# A nanobody against the acyl-CoA thioesterase YigI

The target is the medium/long-chain acyl-CoA thioesterase YigI from Chrysiogenaceae, possibly a single domain of it.

Target sequence: MDTAPYLSRIADRQPGANPLMDFLQIEPVKMGPQEVQFCLRSSGDLAQGAGLVGGGILATLADEAMAHLCLFHLGDGKATVTVELTMRYLKPAMPGDTLIGRAFPVKMGRTIMHVEAEVLRERDNECLARSQAVFMAVGK

Starting nanobody, numbered sequentially along the chain: QVQLQESGGGLVQAGGSLRLSCAASGNTFSDLYFGWYRQAPGKEREFVAGIFGGSEDYADSVKGRFTISRDNAKNTVYLQMNSLKPEDTAVYYCAALDFEDLRRYWGQGTQVTVSS

Structure prediction before any mutation:
Amino acid sequence: MDTAPYLSRIADRQPGANPLMDFLQIEPVKMGPQEVQFCLRSSGDLAQGAGLVGGGILATLADEAMAHLCLFHLGDGKATVTVELTMRYLKPAMPGDTLIGRAFPVKMGRTIMHVEAEVLRERDNECLARSQAVFMAVGK
Amino acid sequence: QVQLQESGGGLVQAGGSLRLSCAASGNTFSDLYFGWYRQAPGKEREFVAGIFGGSEDYADSVKGRFTISRDNAKNTVYLQMNSLKPEDTAVYYCAALDFEDLRRYWGQGTQVTVSS
Repeated sequence: MDTAPYLSRIADRQPGANPLMDFLQIEPVKMGPQEVQFCLRSSGDLAQGAGLVGGGILATLADEAMAHLCLFHLGDGKATVTVELTMRYLKPAMPGDTLIGRAFPVKMGRTIMHVEAEVLRERDNECLARSQAVFMAVGK
Repeated sequence: QVQLQESGGGLVQAGGSLRLSCAASGNTFSDLYFGWYRQAPGKEREFVAGIFGGSEDYADSVKGRFTISRDNAKNTVYLQMNSLKPEDTAVYYCAALDFEDLRRYWGQGTQVTVSS
């Protein structure tokens, strides 16, 4: 992966740069090696059968924020894969909420990266979920 | 806030070379994604080259002919343009993307004219 061109396209919100983020309407708020914030403007299309935003949607937001944080710590030509992701759901997310995924480093090795994230409701900064993950550097 | 000033534009014959400079002032030089863009009359501004960390990126139309580089000690980004063609004629803009605020800051531009 050519990391700098990719991150520039994400910062510009270019369609097609990350189809998963396009599909879920995940957009950057800020990025850097000490913190990444992504937002997700939820809608009824993301509701599960009981009318809440699906827990997997919050997990995806957290995972994408943590993955992009890892890219700021990796050398050029490297990408990352999720090895392990743990979510603790604390409060429900409702359709119409804007969600903020905040990622920050725990221990950033050359190959293995330990990261954590929170999922917040934007309007009042209430923490809806916490996440921890392990990522592995991969690349050619 | 980042302020950028381009220099080095001018008139050159096809096949010639030109080096553009972009002096940056403001916050942290090393944390920015720097790019060169160009705009010919009646056309949209287009990406030419970018640099961030050790990573460089080039538009297909300039690969092998243009080289982007930077000098952190002088807070300056360069575009070395070789094998220039008339279709390279444009106003060239330096840009800096700050990932912290997701804003791209622009210089005022410098004219490059390549004659046949």

Structures and outcomes alike are computed here: every change in binding is a prediction, and none has been measured.

## 1. D57Y

Imagine a version of this binder that differs from the starting design only by D57Y, in CDR2. How would its affinity for the target compare?

Prediction: higher affinity than the starting design, by a plain margin. In the starting design, D57 touches only the target's P5. Y57 reaches the target's D2, A4, P5 and D76, and adds a hydrogen bond to D76. A likely reason is that tyrosine offers a large aromatic surface together with a polar hydroxyl, where aspartate is small and charged. D57Y is carried forward, and this design becomes the parent.

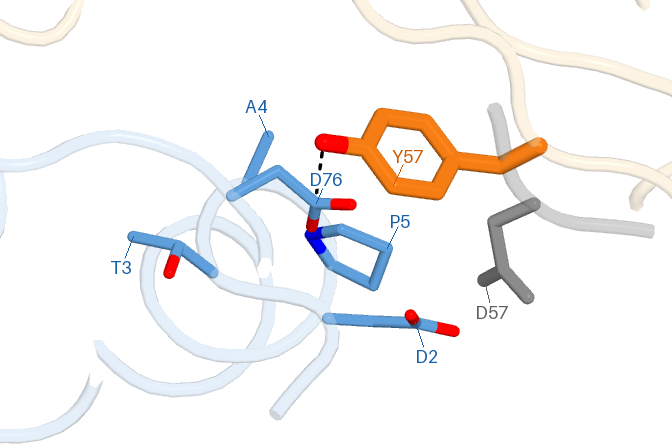
D57Y in close-up, with the old side chain in gray, the new one in orange and the target's D2, T3, A4, P5 and D76 in blue. Throughout, dashed lines are the polar contacts of just the one model drawn; a bond that most other predictions lack is treated as absent in the text.

## 2. G53L, G54T and D101I

Are G53L and G54T in CDR2, made together with D101I in CDR3, harmful or helpful to the complex with the target?

Prediction: helpful, again by a plain margin. The contacts do not explain why. None of the three positions holds a steady contact with the target, before or after. The one gain is elsewhere, where the binder's Y33 now also touches the target's P5. The substitutions came together, so none can be singled out. All three join the parent.

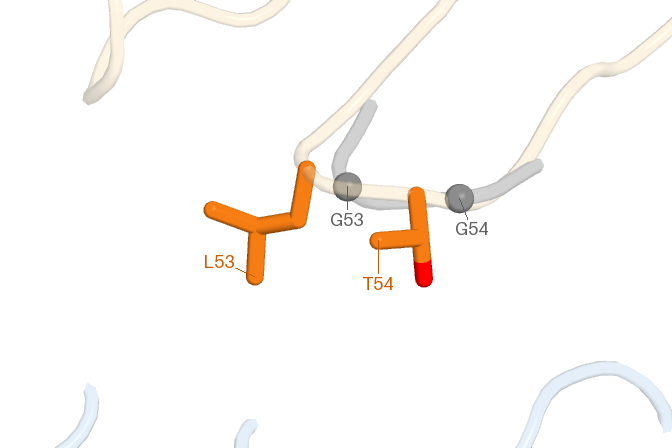
G53L and G54T in close-up, with no target residue near enough to be drawn.

## 3. S55T, F99W and L102M

Would a design with S55T in CDR2 and F99W and L102M in CDR3 outcompete the parent for the target?

Prediction: no, it would plausibly lose, and by a wide margin. T55 gains a hydrogen bond to the target's D76, and M102 keeps its neighbors while adding M31. W99 keeps its backbone hydrogen bond to M31 and its contacts with the target's L7, S8 and F72, but loses side-chain contact with A11 and M31. Tryptophan's extra bulk may fit poorly there, though the three changes cannot be separated. The parent stays as it was.

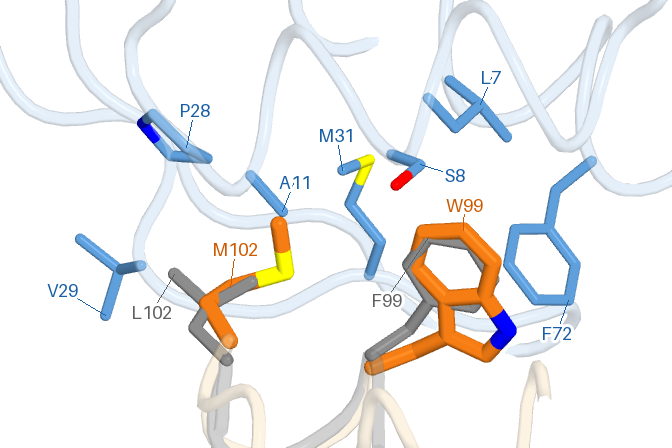
F99W and L102M in close-up, with the target's L7, S8, A11, P28, V29, M31 and F72.

## 4. F52N, Y57F and L102N

Imagine a version that differs from the parent only by F52N and Y57F in CDR2 and L102N in CDR3. How would its affinity compare?

Prediction: far lower affinity than the parent. The modelling settles on no trustworthy arrangement for this design, so there are no new contacts to compare. At stake are F52 against the target's A4 and F72, L102 against A11, P28, V29 and K30, and the hydrogen bond from Y57 to D76. Asparagine is polar and probably suits the largely greasy surroundings of 52 and 102 poorly. The parent is unchanged.

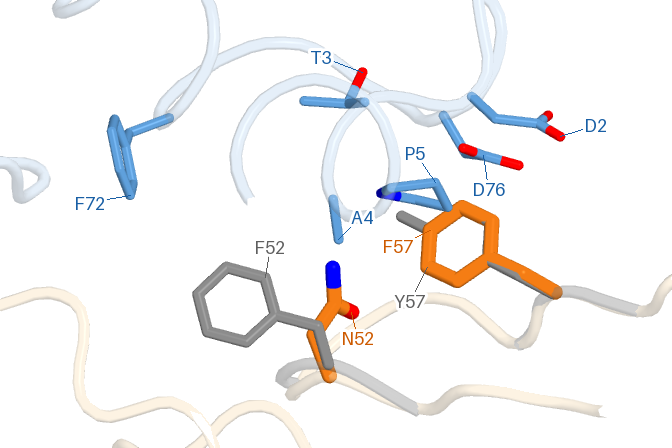
Y57F and F52N, with the variant laid onto the earlier design's pose, beside the target's D2, T3, A4, P5, F72 and D76.

## 5. Y57Q and F99L

Is the pair Y57Q, in CDR2, and F99L, in CDR3, harmful or helpful to the complex?

Prediction: harmful, and severely so. Again the model gives no reliable placement. In the parent, Y57 covers the target's D2, A4, P5 and D76, while F99 sits among L7, S8, A11, M31 and F72. Both substitutions remove an aromatic ring, which may cost contact surface at two places at once. Which loss matters more is not resolved, and neither substitution is kept.

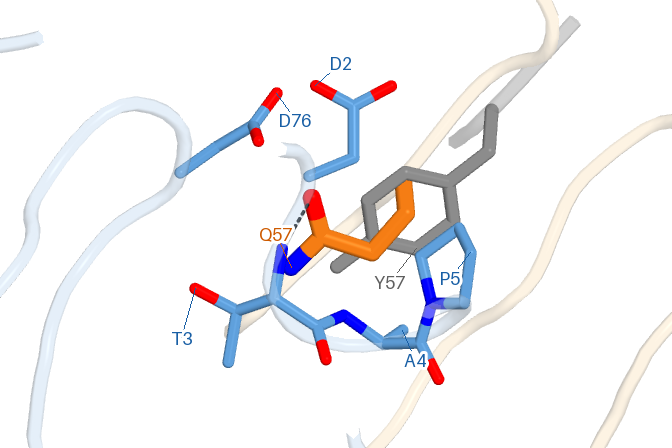
Y57Q in close-up, with the target's D2, T3, A4, P5 and D76.

## 6. R104H

Would a design with the single substitution R104H, in CDR3, outcompete the parent?

Prediction: no, it would plausibly lose by a wide margin. In the parent, R104 forms a salt bridge with the target's D12 and a hydrogen bond to S8. With histidine, the predicted complex is no longer well defined. Histidine is shorter and often uncharged near neutral pH, so it is probably a weaker partner for D12. Nothing else changed, so the predicted loss belongs to this substitution, and R104 stays.

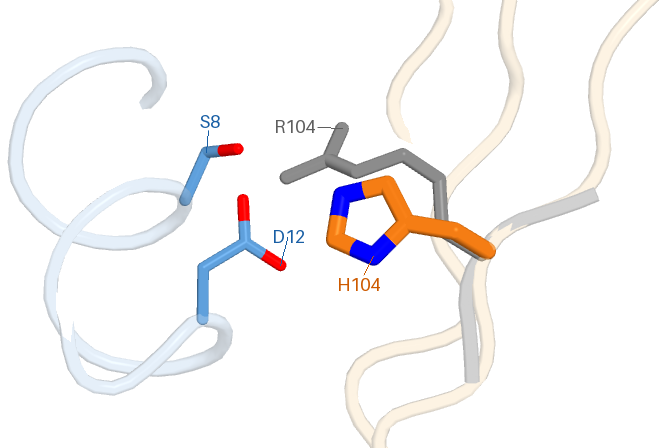
R104H in close-up, with the target's S8 and D12.

## 7. F52Y and E56T

Imagine a version that differs from the parent only by F52Y and E56T, both in CDR2. How would its affinity compare?

Prediction: comparable affinity, roughly unchanged. Y52 touches the target's A4 and F72 just as F52 did, and position 56 has no steady contact either way. Elsewhere, the binder's L102 picks up the target's M31. Tyrosine keeps the aromatic ring, which may be why the swap is tolerated. With no clear gain, the parent is retained.

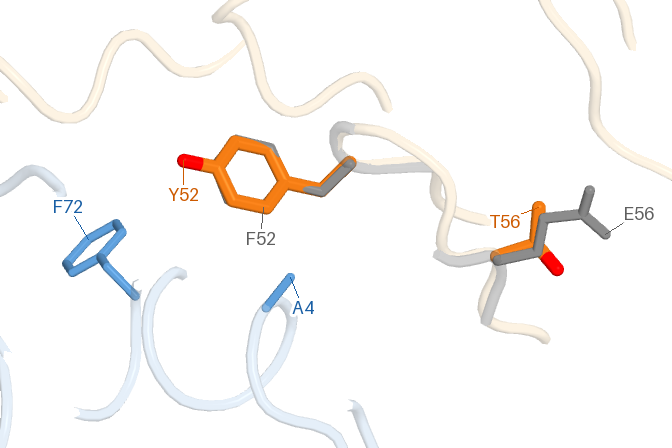
F52Y and E56T in close-up, with the target's A4 and F72.

## 8. F29T and L102I

Is the pair F29T, in CDR1, and L102I, in CDR3, harmful or helpful to the complex?

Prediction: helpful, by a plain margin. Position 29 has no steady contact before or after. I102 keeps the target's A11, P28, V29 and K30 and adds M31. Elsewhere, the binder's S55 gains a hydrogen bond to D76, while Y33 gives up P5. Isoleucine is as greasy as leucine but branched differently, which may suit this patch, though F29T could also contribute. Both substitutions enter the parent.

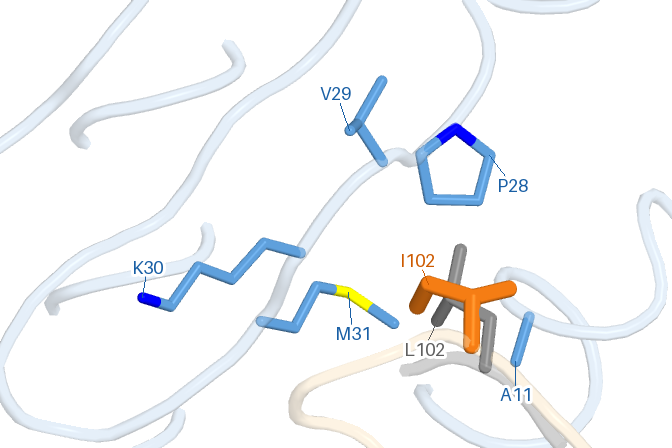
L102I in close-up, with the target's A11, P28, V29, K30 and M31.

## 9. Y57T and F99L

Would a design with Y57T in CDR2 and F99L in CDR3 outcompete the parent?

Prediction: no, it would plausibly lose by a wide margin. T57 still touches the target's D2 and P5 but loses A4 and both contacts with D76. L99 keeps the backbone hydrogen bond to M31 and its packing on M31 and F72, but lets go of L7 and S8. Both new side chains are smaller than the aromatic ones they replace, which plausibly explains the thinner contact. The parent stands.

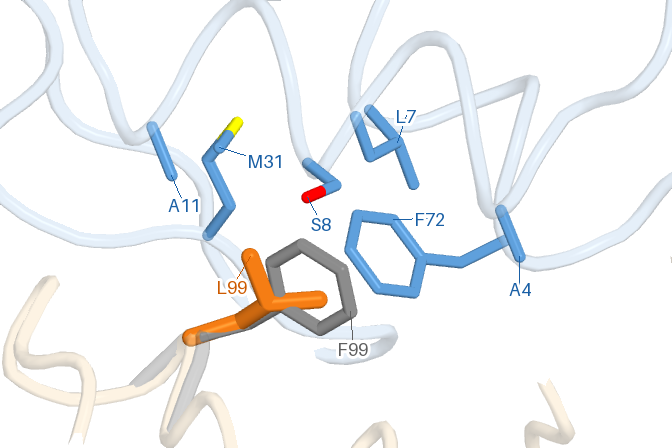
F99L in close-up, with the target's A4, L7, S8, A11, M31 and F72.

## 10. Y57I, E100D and I102D

Imagine a version that differs from the parent only by Y57I in CDR2 and E100D and I102D in CDR3. How would its affinity compare?

Prediction: far lower affinity, with no dependable arrangement modelled. The parent has Y57 bonded to the target's D76, E100 in a salt bridge with K30, and I102 resting on A11, P28, V29, K30 and M31. D100 keeps the negative charge on a shorter side chain. I102D places a charge on a mostly greasy patch, a plausible source of trouble, but the three effects cannot be told apart. None is adopted.

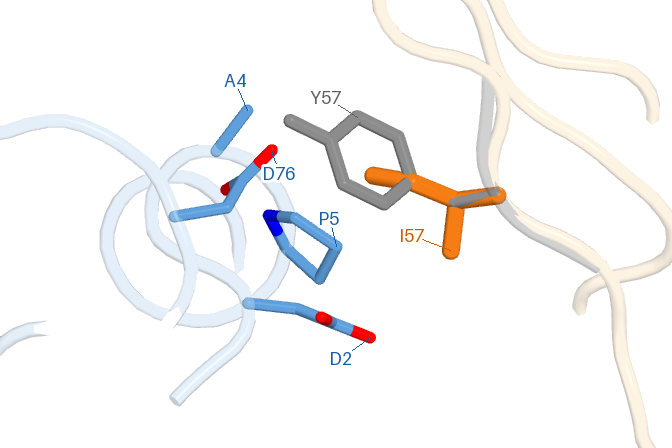
Y57I, with the variant laid onto the earlier design's pose, beside the target's D2, A4, P5 and D76.

## 11. Y33K

Is Y33K, a single substitution in CDR1, harmful or helpful to the complex?

Prediction: harmful, by a large margin. Y33 rests on the target's A4 and S8 in the parent; with K33, the model finds no convincing placement. Lysine swaps an aromatic ring for a flexible, charged chain, and neither A4 nor S8 offers an opposite charge to repay it. That is an inference, but the predicted loss itself comes from this substitution alone. Y33 remains in the parent.

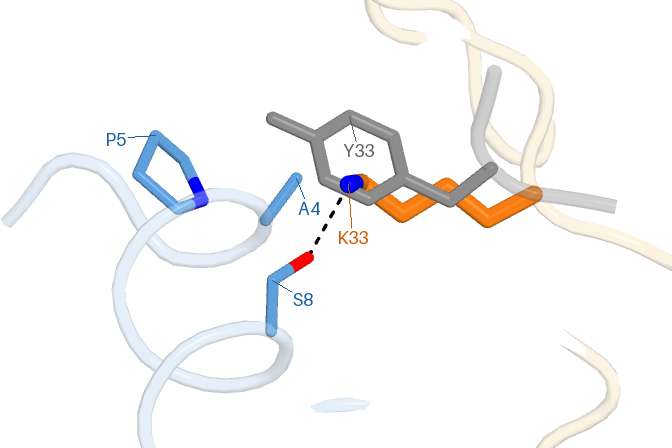
Y33K in close-up, with the target's A4, P5 and S8.

## 12. Y57M, F99P and E100I

Would a design with Y57M in CDR2 and F99P and E100I in CDR3 outcompete the parent?

Prediction: no, it would plausibly lose by a wide margin, and its placement on the target is uncertain. The parent's contacts at risk are those of Y57 with D2, A4, P5 and D76, those of F99 with L7, S8, M31 and F72, and the salt bridge from E100 to K30. Isoleucine has no charge to offer K30, which may be part of the cost. The parent is kept.

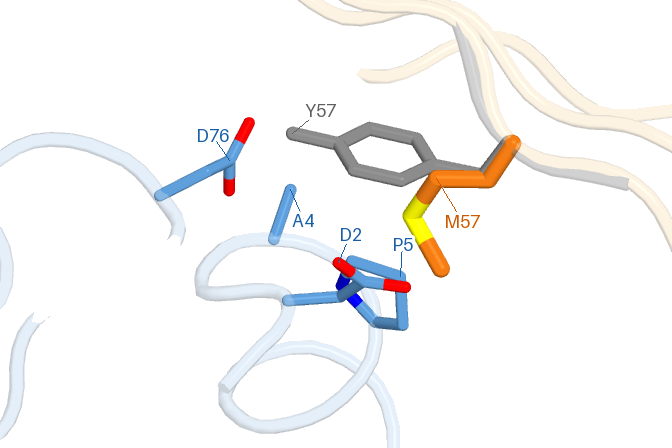
Y57M, with the variant laid onto the earlier design's pose, beside the target's D2, A4, P5 and D76.

## 13. F99L, I101F and I102F

Imagine a version that differs from the parent only by F99L, I101F and I102F, all in CDR3. How would its affinity compare?

Prediction: far lower affinity, again without a clear structure to inspect. In the parent, F99 and I102 both make broad contact with the target, while I101 only grazes V29. All the new side chains are hydrophobic, so greasiness alone is evidently not enough. Size may matter, since phenylalanine is larger than isoleucine and leucine lacks the ring of F99. No change is carried forward.

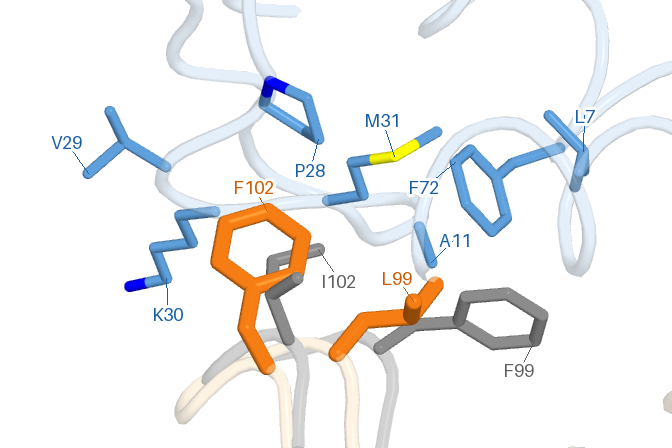
I102F and F99L in close-up, with the target's L7, A11, P28, V29, K30, M31 and F72.

## 14. F52W

Is F52W, alone in CDR2, harmful or helpful to the complex?

Prediction: neither; it is roughly neutral. F52 touches the target's A4 in the parent, and W52 touches A4 and F72. The added contact brings no clear predicted benefit. Another aromatic side chain is apparently accepted here, but F52 stays in the parent.

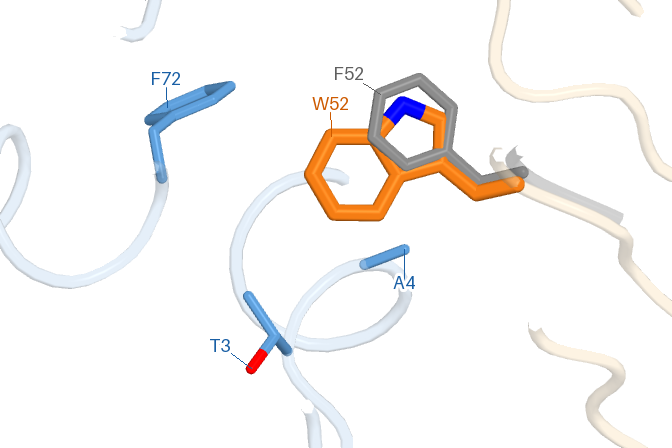
F52W in close-up, with the target's T3, A4 and F72.

## 15. Y33L and S55Y

Would a design with Y33L in CDR1 and S55Y in CDR2 outcompete the parent?

Prediction: no, it would plausibly lose, by a plain margin. L33 keeps the target's A4 but loses S8. Y55 trades the hydrogen bond of S55 to D76 for packing on A4 and D76. Meanwhile the binder's Y57 loses D2 and all contact with D76. The larger Y55 may be displacing Y57, though Y33L could share the blame. The parent is unaltered.

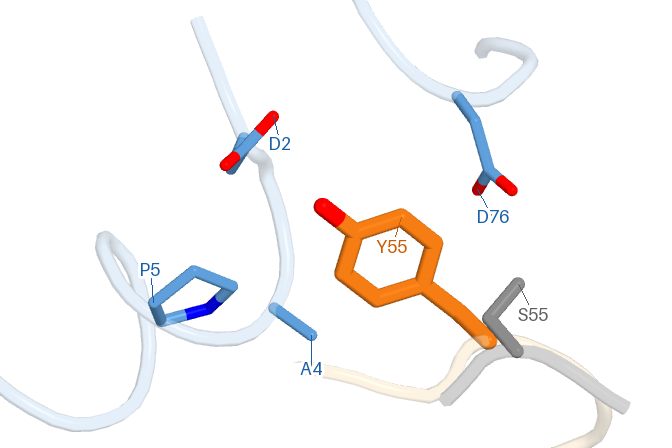
S55Y in close-up, with the target's D2, A4, P5 and D76.

## 16. F52L, S55R and F99L

Imagine a version that differs from the parent only by F52L and S55R in CDR2 and F99L in CDR3. How would its affinity compare?

Prediction: far lower affinity than the parent. R55 does gain a salt bridge with the target's D76 and a hydrogen bond to the backbone of L74, but the binder's Y57 loses its contacts with D76. L52 still touches A4. L99 keeps M31 and F72 but drops L7 and S8, plausibly because it is smaller than phenylalanine. The new salt bridge evidently does not make up for the rest, and the parent holds.

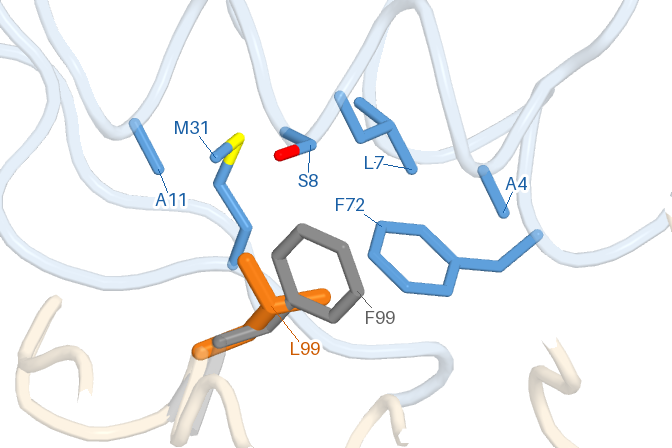
F99L in close-up, with the target's A4, L7, S8, A11, M31 and F72.

## 17. F52M, F99Y and R104K

Is the set F52M, in CDR2, with F99Y and R104K, in CDR3, harmful or helpful to the complex?

Prediction: harmful, by a large margin, with no settled arrangement on the target. K104 keeps the positive charge that R104 uses against D12, and Y99 keeps a ring, so these are mild changes on paper. Tyrosine's added hydroxyl may be unwelcome beside the target's L7, M31 and F72, but the set does not show which change does the damage. All three are dropped.

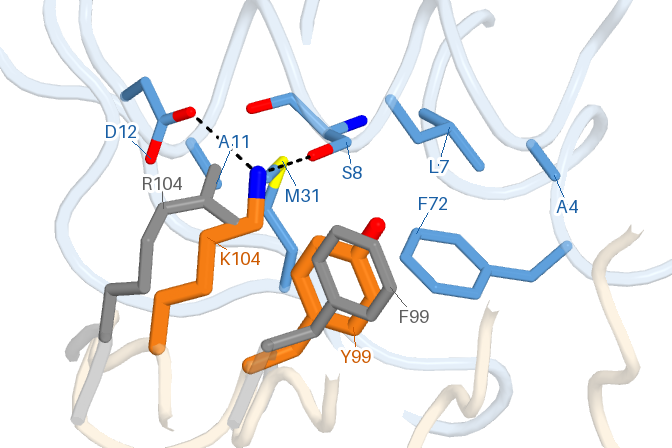
F99Y and R104K in close-up, with the target's A4, L7, S8, A11, D12, M31 and F72.

## 18. Y57I, I102L and R104F

Would a design with Y57I in CDR2 and I102L and R104F in CDR3 outcompete the parent?

Prediction: no, it would plausibly lose by a wide margin, and the model commits to no clear placement. I102L merely restores the residue of earlier parents, so it seems an unlikely main cause. R104F removes the charge that pairs with the target's D12, and Y57I removes the hydroxyl near D76. Either could weigh heavily. The parent is left as it was.

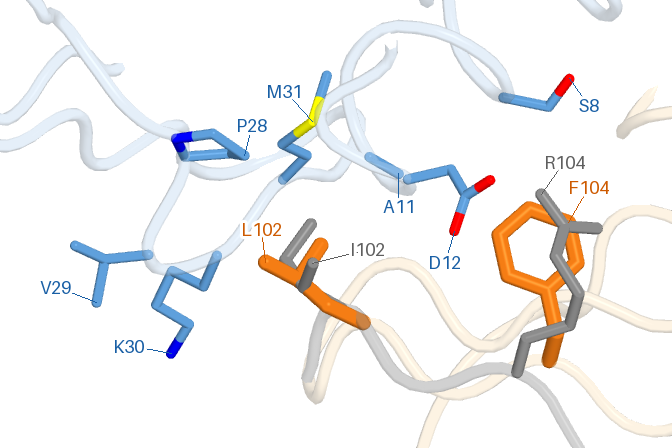
I102L and R104F in close-up, with the target's S8, A11, D12, P28, V29, K30 and M31.

## What this target wants from a binder

The best design overall is the one from trial 8, carrying F29T, G53L, G54T, D57Y, D101I and L102I. It is predicted to bind far better than the starting design, with a confidently modelled interface.

Final design: QVQLQESGGGLVQAGGSLRLSCAASGNTTSDLYFGWYRQAPGKEREFVAGIFLTSEYYADSVKGRFTISRDNAKNTVYLQMNSLKPEDTAVYYCAALDFEIIRRYWGQGTQVTVSS

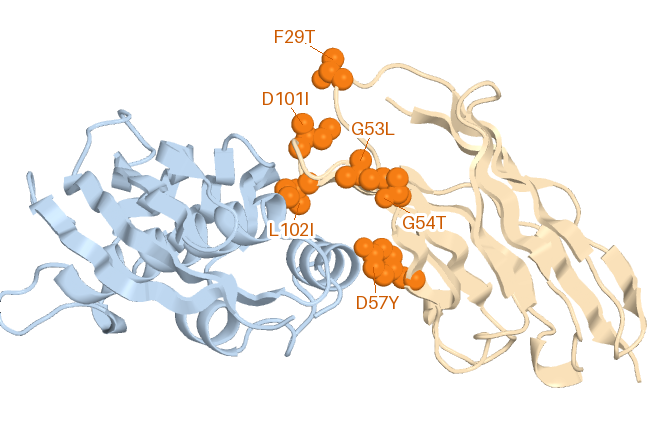
The whole final complex, with the target in pale blue, the binder in pale orange and the side chains that differ from the start as orange spheres.

The predictions favor a tyrosine at 57, which spans the target's D2, A4, P5 and D76. Its advantage over aspartate is isolated; its other replacements all fell, but always in company. Position 33 also favors tyrosine, against A4 and S8, and lysine should be avoided there. Position 52 accepts phenylalanine or tryptophan, and apparently tyrosine.

In CDR3, phenylalanine at 99 looks hard to replace: leucine, tryptophan, tyrosine and proline all appear in designs that fell far, though never alone. Position 102 favors a branched greasy side chain against A11, P28, V29, K30 and M31; polar, charged or bulky aromatic ones are poor bets. R104 pairs with D12 and should not become histidine, while lysine is unresolved. E100 is best kept for K30, though its replacements were never tested alone. L97, resting on S8 and A11, was never varied.

At 55, a small serine that bonds to D76 without disturbing Y57 is the safer choice. Finally, the helpful changes at 53, 54 and 101 show that a predicted gain can come without any steady new contact at the changed positions, and here its cause remains open.